User: What surface does this nanobody cover on its target, a carrier domain-containing protein from Planctomycetota?

Target: MVRAFLRSPIEGEPLSISRTQVIDAIREIIRTDLKFSGIELGEELELVGGGLSLDSLDLLMLVTGIEKRFGHKISTKLLNRETMGSIGSFADFAHRELEALKS

Starting nanobody: QVQLVESGGGLVQSGDSLRLSCTASGRTSSLDIMGWYRQAPGKRRELVADISAGGGAQYADSVKGRFTISRDNTKDTVYLQMNSLKPEDTAVYYCNAVSFEKGKAYWGKGTQVTVSS

Structure prediction before any mutation:
């Protein structure tokens, strides 16, 4: 299949943000800024409760960290237990928000 | 400026109950998470419970089943019902609020809870 004109997947397209880039940024914040080490950060890992057990300050740092790394504010009206339930669900939410600002 | 004012602390006996409340005033739009932390002398501050604007709550393992957090969004007030209190619950309890929009956390001055045996 030849890709004639698409917005995101071709290397060298400026300002494109992939889901993988968002996942990697979340993992980096968790490892470096929140100081979790020695744990596998799978997409299904829960952020709150039985998984990482992030508190309100951790969640604040995660949200603001993503905003800083990608240069865009994320709408907080859609943040809830579903969108912040796991690394994967937060990544999906954040990716959708960041892509909507580009479009 | 958001200000958080706690009330309800005090001295009680083991097994008693207390209810803490915390009211936010000032520019209080977008307080996404409100909750309670506590700090005993010589110990690190720890999360007790928090609750999102949508009502989702979490608790420290040490208080599950004994403490209940609730929130009245029309009054910007968070409550902590503390049942079956134990001496190890003795600490200063701090109200906390987080605004993702403002990128800020806010703290109350704290209220002392002392549980004697």
């Amino acid at each position: 299949m030849v890709r004639a004109f698409l917005r995101s997947p071709i290397e060298g397209e400026p300002l494109s943000i992939s889901r993988t880039q968002v996942i990697d940024a979340i993992r980096e914040i968790i490892r470096t800024d929140l100081k979790f080490s020695g744990i596998e950060l799978g997409e299904e890992l829960e952020l709150v409760g039985g998984g990482l057990s992030l508190d309100s300050l951790d969640l604040l740092m995660l949200v603001t960290g993503i905003e800083k790394r990608f240069g865009h504010k994320i709408s907080t009206k859609l943040l809830n237990r579903e969108t912040m339930g796991s690394i994967g669900s937060f990544a999906d939410f954040a990716h959708r928000e960041l892509e909507a600002l580009k479009s | 400026q958001v200000q958080l004012v706690e009330s309800g602390g005090g001295l009680v006996q083991s097994g008693d109950s207390l209810r803490l409340s915390c009211t936010a005033s000032g520019r209080t739009s977008s307080l996404d998470i409100m909750g309670w932390y506590r700090q005993a002398p010589g110990k690190r501050r720890e999360l007790v419970a928090d609750i999102s604007a949508g009502g989702g709550a979490q608790y420290a393992d040490s208080v599950k089943g004994r403490f209940t957090i609730s929130r009245d969004n029309t009054k910007d007030t968070v409550y902590l019902q503390m049942n079956s209190l134990k001496p190890e619950d003795t600490a200063v309890y701090y109200c906390n609020a987080v605004s993702f929009e403002k990128g800020k956390a806010y703290w109350g001055k704290g209220t002392q809870v002392t549980v004697s045996s």

Advisor: It covers a largely hydrophobic helical face, including target L57, L59, L60 and V63, bordered by D55, S56 and a loop bearing K73, T76 and L79. Numbering is sequential along each chain, with no antibody scheme. All structures and outcomes here are computed predictions, not laboratory measurements.

User: What does D50S do in the nanobody's CDR2?

Advisor: Predicted affinity decreases sharply. D50 hydrogen-bonds to the backbone of target S56, which the shorter serine may not reach, and the variant has no reliable pose.

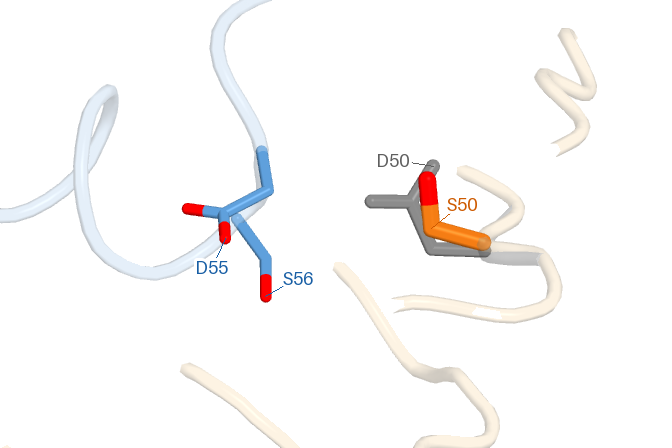
D50S overlaid on the earlier pose near target D55 and S56, with the old side chain gray, the new orange and target residues blue. Throughout, dashed lines are the polar contacts of just the one model drawn; only those that persist from model to model count as bonds in the text.

User: And D32T in CDR1 with V98Y in CDR3?

Advisor: The pair ranks far lower, with no dependable pose. D32 has no steady contact, while V98 rests against target S56 and L60. Tyrosine may be too bulky there, though neither edit is isolated.

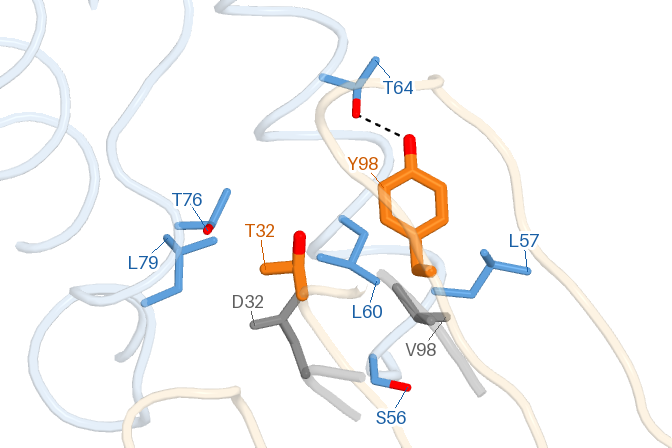
V98Y and D32T with target S56, L60 and T76.

User: What about S99G in CDR3?

Advisor: It is predicted to be very damaging. S99 only grazes target L60, so contacts do not explain why the pose becomes uncertain. Glycine may loosen the loop.

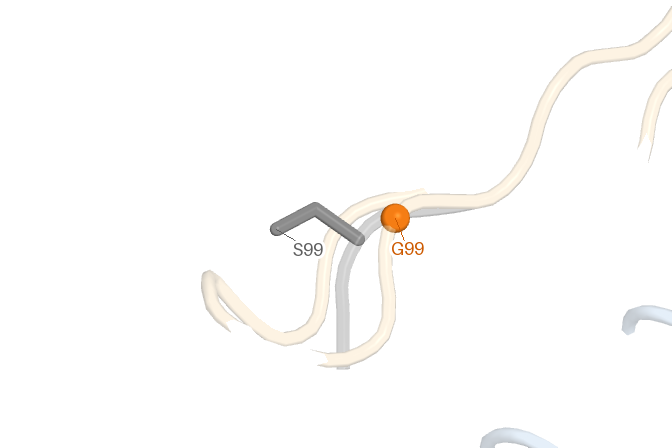
S99G, with no target residue close enough to draw.

User: How about S30D, Q58H and E101S, one per CDR?

Advisor: This variant ranks much lower and has no settled pose. S30 makes no steady contact, Q58 hydrogen-bonds to the backbone of target L54, and E101's backbone bonds to target K73. No single edit can be blamed.

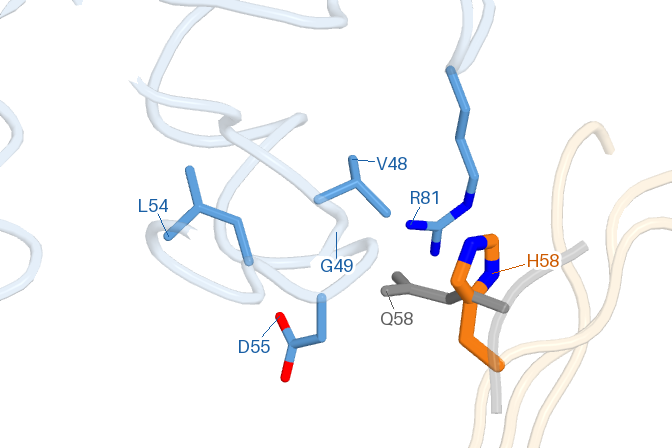
Q58H near target V48, L54 and D55.

User: Is F100M tolerated in CDR3?

Advisor: No, predicted affinity decreases steeply. F100 nestles among target L59, L60, V63, T76 and L79. Methionine is also hydrophobic but yields no convincing pose, suggesting that the broad, rigid ring matters.

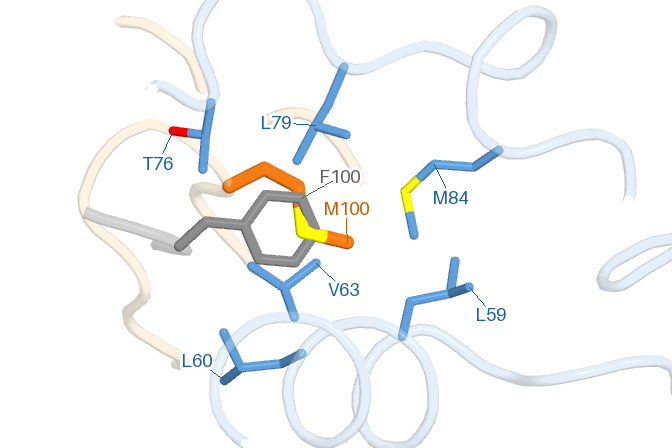
F100M among target L59, L60, V63 and L79.

User: And F100Y with N96L, also in CDR3?

Advisor: It ranks lower, with an uncertain pose. Leucine cannot make N96's hydrogen bond to target S56, and tyrosine brings a hydroxyl into mostly nonpolar surroundings. Either could be costly.

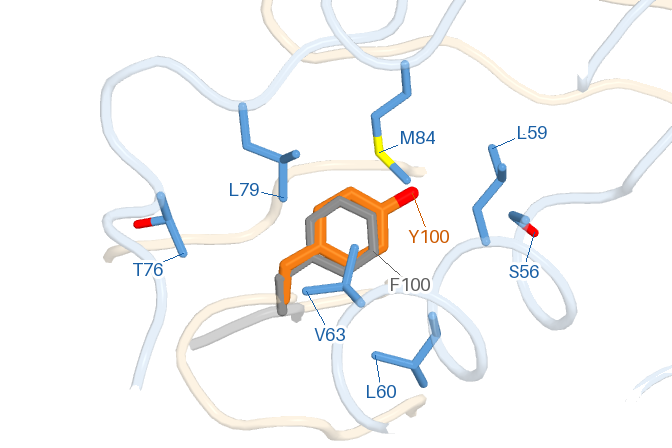
F100Y among target L59, L60, V63 and L79.

User: What happens with D32T plus G103W and K104Y in CDR3?

Advisor: Predicted affinity decreases greatly, and no clear pose emerges. D32 has no steady partner, G103 skims target L60 and T64, and K104 skims L60. Two large rings may crowd the helix.

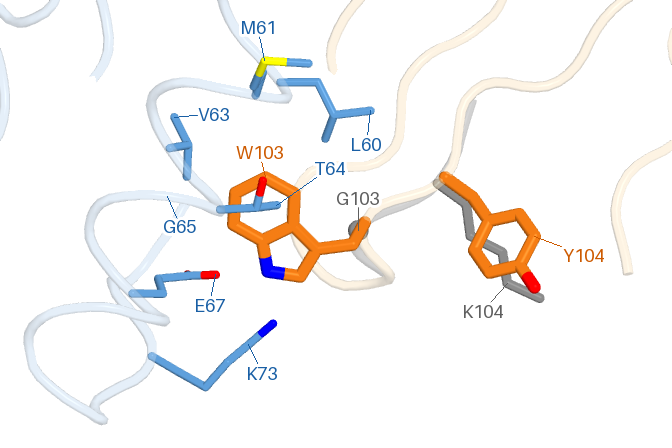
G103W and K104Y overlaid on the earlier pose near target L60, T64 and E67.

User: What does S52Y do in CDR2?

Advisor: Predicted affinity increases greatly, making this the current lead. Serine has no steady contact, whereas tyrosine lies against target L79, N80, R81 and M84. That added surface apparently outweighs the loss of nanobody Y37's bond to target D55, its packing on target L57, and nanobody Q58's bond to target L54.

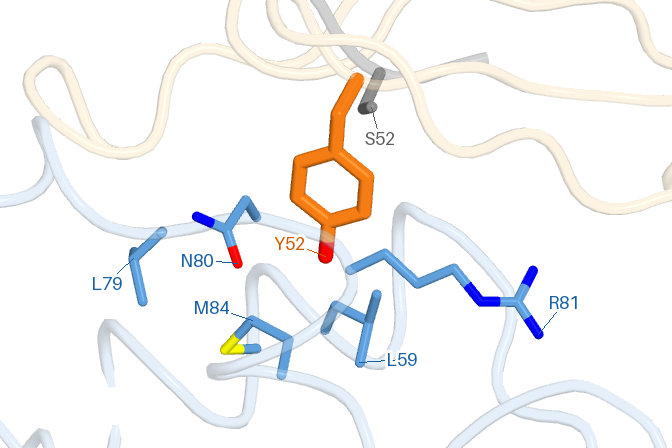
S52Y with target L79, N80, R81 and M84.

User: On that lead, what about Y52L and A57V in CDR2, with S99Y?

Advisor: The variant ranks far lower. L52 retains only target N80, V57 brushes target V48 instead of R81, and Y99 has no steady contact. Losing the ring plausibly hurts, despite gains elsewhere, such as nanobody D32 bonding to target T76.

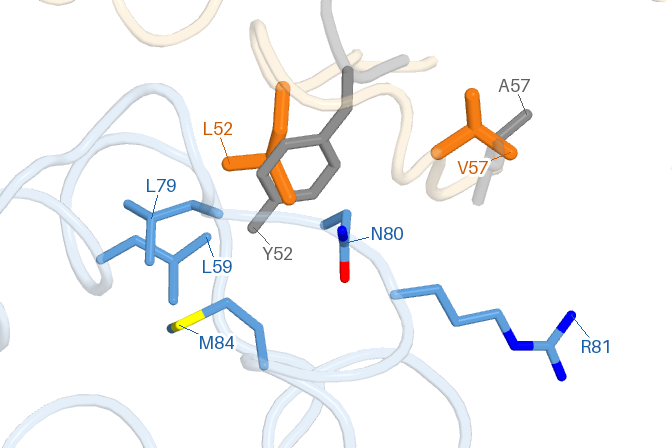
Y52L and A57V with target L79, N80, R81 and M84.

User: And I33K in CDR1 with E101Q?

Advisor: Together they are predicted to be highly damaging, leaving no trustworthy pose. I33 sits against target S56, where a buried charge could be costly. E101 bonds to target K73 through its backbone, though glutamine might also forfeit some charge attraction.

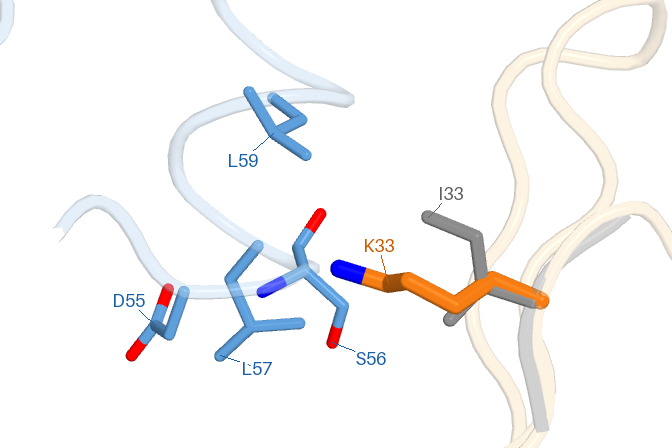
I33K overlaid on the earlier pose near target S56 and L59.

User: How do G54D in CDR2 and G103N and A105P in CDR3 fare?

Advisor: They are predicted to be advantageous, and all three enter the current lead. N103 hydrogen-bonds to target T64, E67 and K73, far beyond glycine's light touch. P105 packs against target L57 and L60, which alanine only brushes, while D54 newly grazes target N80. Nanobody F100 also gains a backbone bond to K73.

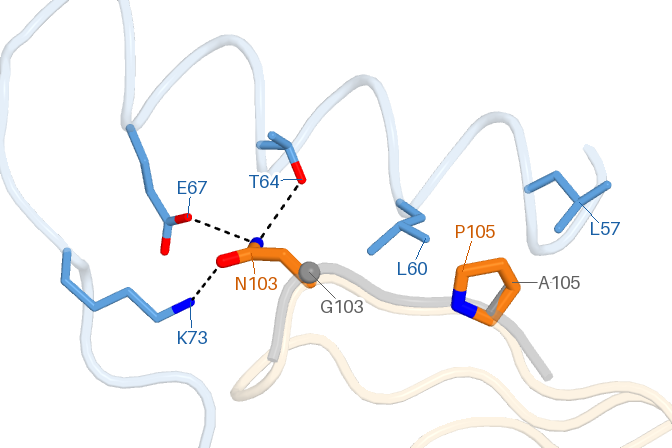
G103N and A105P with target L57, L60, T64, E67 and K73.

User: What about V98G?

Advisor: It ranks much lower. Glycine removes the side chain touching target S56 and L60, probably leaving a gap, and the pose becomes unreliable.

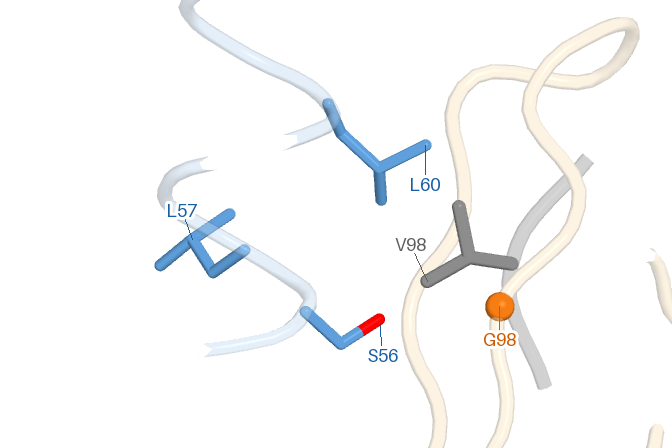
V98G near target S56, L57 and L60.

User: What if N103G restores the original glycine?

Advisor: Predicted affinity decreases. The bonds to target T64, E67 and K73 disappear, as does the one from nanobody F100's backbone to K73. This lone edit shows that asparagine itself contributes.

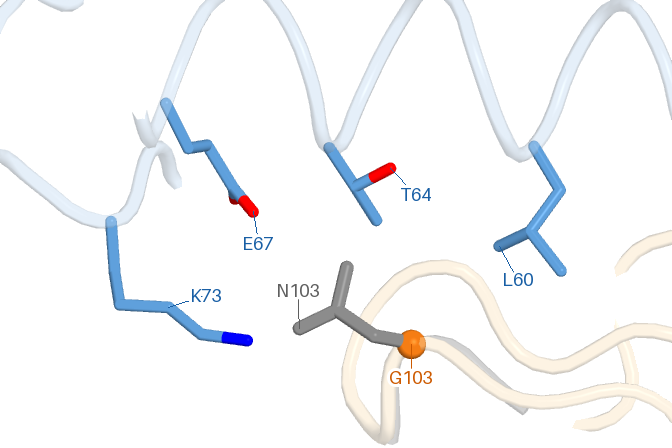
N103G near target T64, E67 and K73.

User: And N103G together with I33M?

Advisor: This ranks far below the current lead. The same bonds vanish, and nanobody P105 loses its packing on target L60. M33 reaches target L59 as well as S56, and nanobody D50 bonds to S56 again, yet the steeper drop suggests that methionine adds harm.

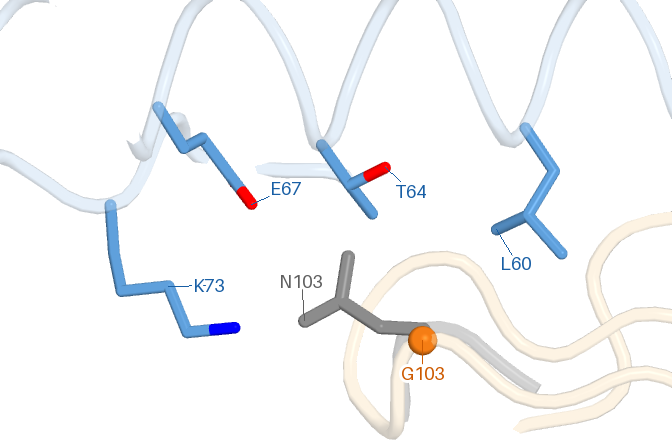
N103G with target L60, T64, E67 and K73.

User: How about D50Q with F100A?

Advisor: Predicted affinity decreases substantially. Q50 bonds to and packs against target S56, which D50 now only grazes, but A100 keeps just target T76. Nanobody N103 loses its bonds to target T64 and E67, and E101 its bond to K73, so the ring may also position the loop.

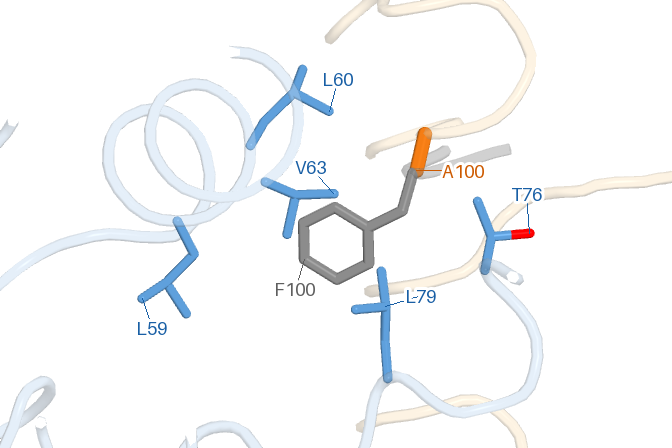
F100A among target L59, L60, V63, T76 and L79.

User: What do D32S and Y52F do?

Advisor: They are predicted to be tolerated, ranking about level, so the current lead stays. S32 gives up a faint contact with target T76. Y52 in this lead packs on target N80 and R81, and F52 adds L59, L79 and M84. The hydroxyl seems dispensable, and more contacts need not mean a higher rank.

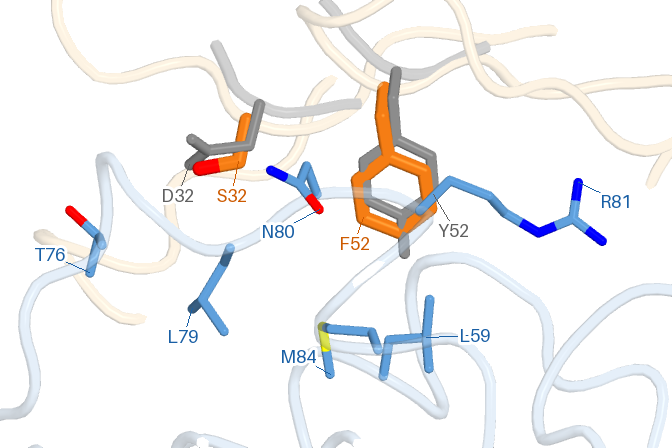
Y52F and D32S with target T76, L79, N80, R81 and M84.

User: And N103L?

Advisor: It is predicted to be severely damaging. Leucine touches target T64 but cannot replace the amide's hydrogen bonds, and the backbones of nanobody F100 and E101 both lose target K73. Similar size without polarity appears to suit this spot poorly.

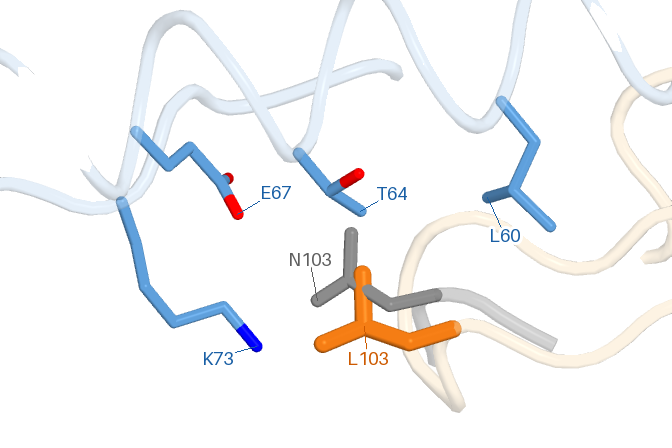
N103L near target T64, E67 and K73.

User: What about A57V with Q58N?

Advisor: The variant ranks higher and becomes the current lead. V57 grazes target R81 just as alanine does, and N58, like glutamine, rests on target V48. The contacts explain neither the gain nor which edit supplies it.

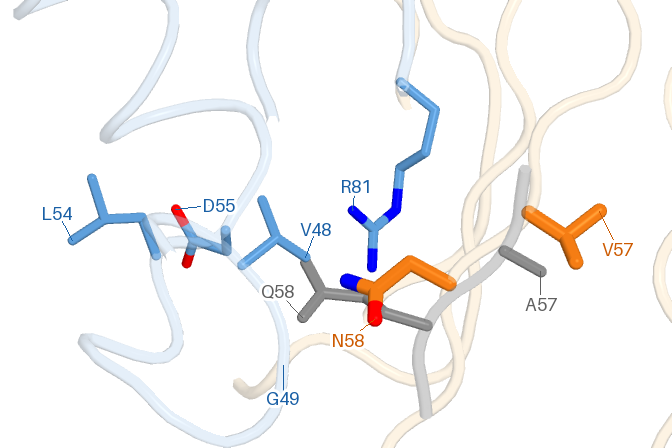
Q58N and A57V near target V48 and R81.

User: And D50G, Y52N and P105I?

Advisor: Predicted affinity decreases heavily, with no credible pose. The edits remove D50's light touch on target S56, the ring against target N80 and R81, and the proline against target L57 and L60. Their shares cannot be separated.

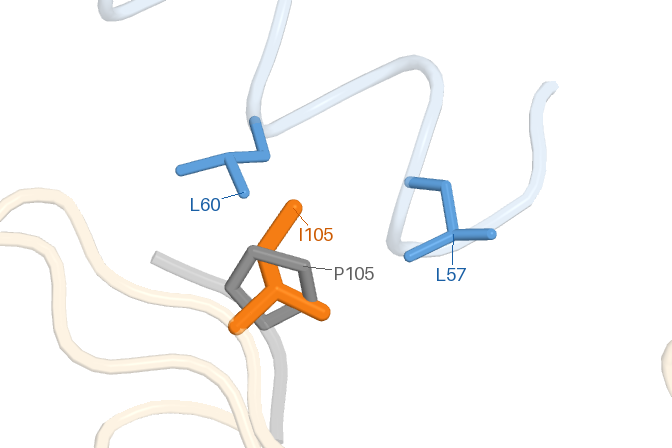
P105I overlaid on the earlier pose near target L57 and L60.

User: Which design is best overall?

Advisor: The one carrying S52Y, G54D, A57V, Q58N, G103N and A105P. It ranks far above the start, with a confidently predicted interface.

Its sequence: QVQLVESGGGLVQSGDSLRLSCTASGRTSSLDIMGWYRQAPGKRRELVADIYADGGVNYADSVKGRFTISRDNTKDTVYLQMNSLKPEDTAVYYCNAVSFEKNKPYWGKGTQVTVSS

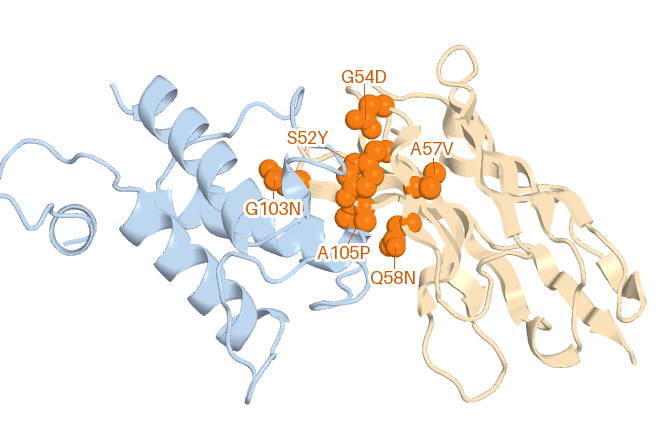
The final complex, with the target pale blue, the nanobody pale orange and side chains differing from the start as orange spheres.

User: So what does this target want from a binder?

Advisor: The predictions favor two aromatic anchors on the nanobody: phenylalanine at 100, against target L59, L60, V63, T76, L79 and M84, and tyrosine or phenylalanine at 52, against target N80 and R81. At 103 they favor asparagine, whose amide can both donate and accept hydrogen bonds among target T64, E67 and K73.

Around these, the best design places compact nonpolar I33, V98 and P105 against target S56, L57 and L60, while N96 and framework Y37 hydrogen-bond to S56. Framework L47 and W107 cover target D55 and L57, respectively.

The predictions disfavor replacing either ring with a nonaromatic side chain, leucine at 103, and glycine at 98, 99 or 103. Serine at 50 is also disfavored in the starting design. Bulky rings at 98, 103 or 104 and lysine at 33 look risky, though they appear only alongside other edits.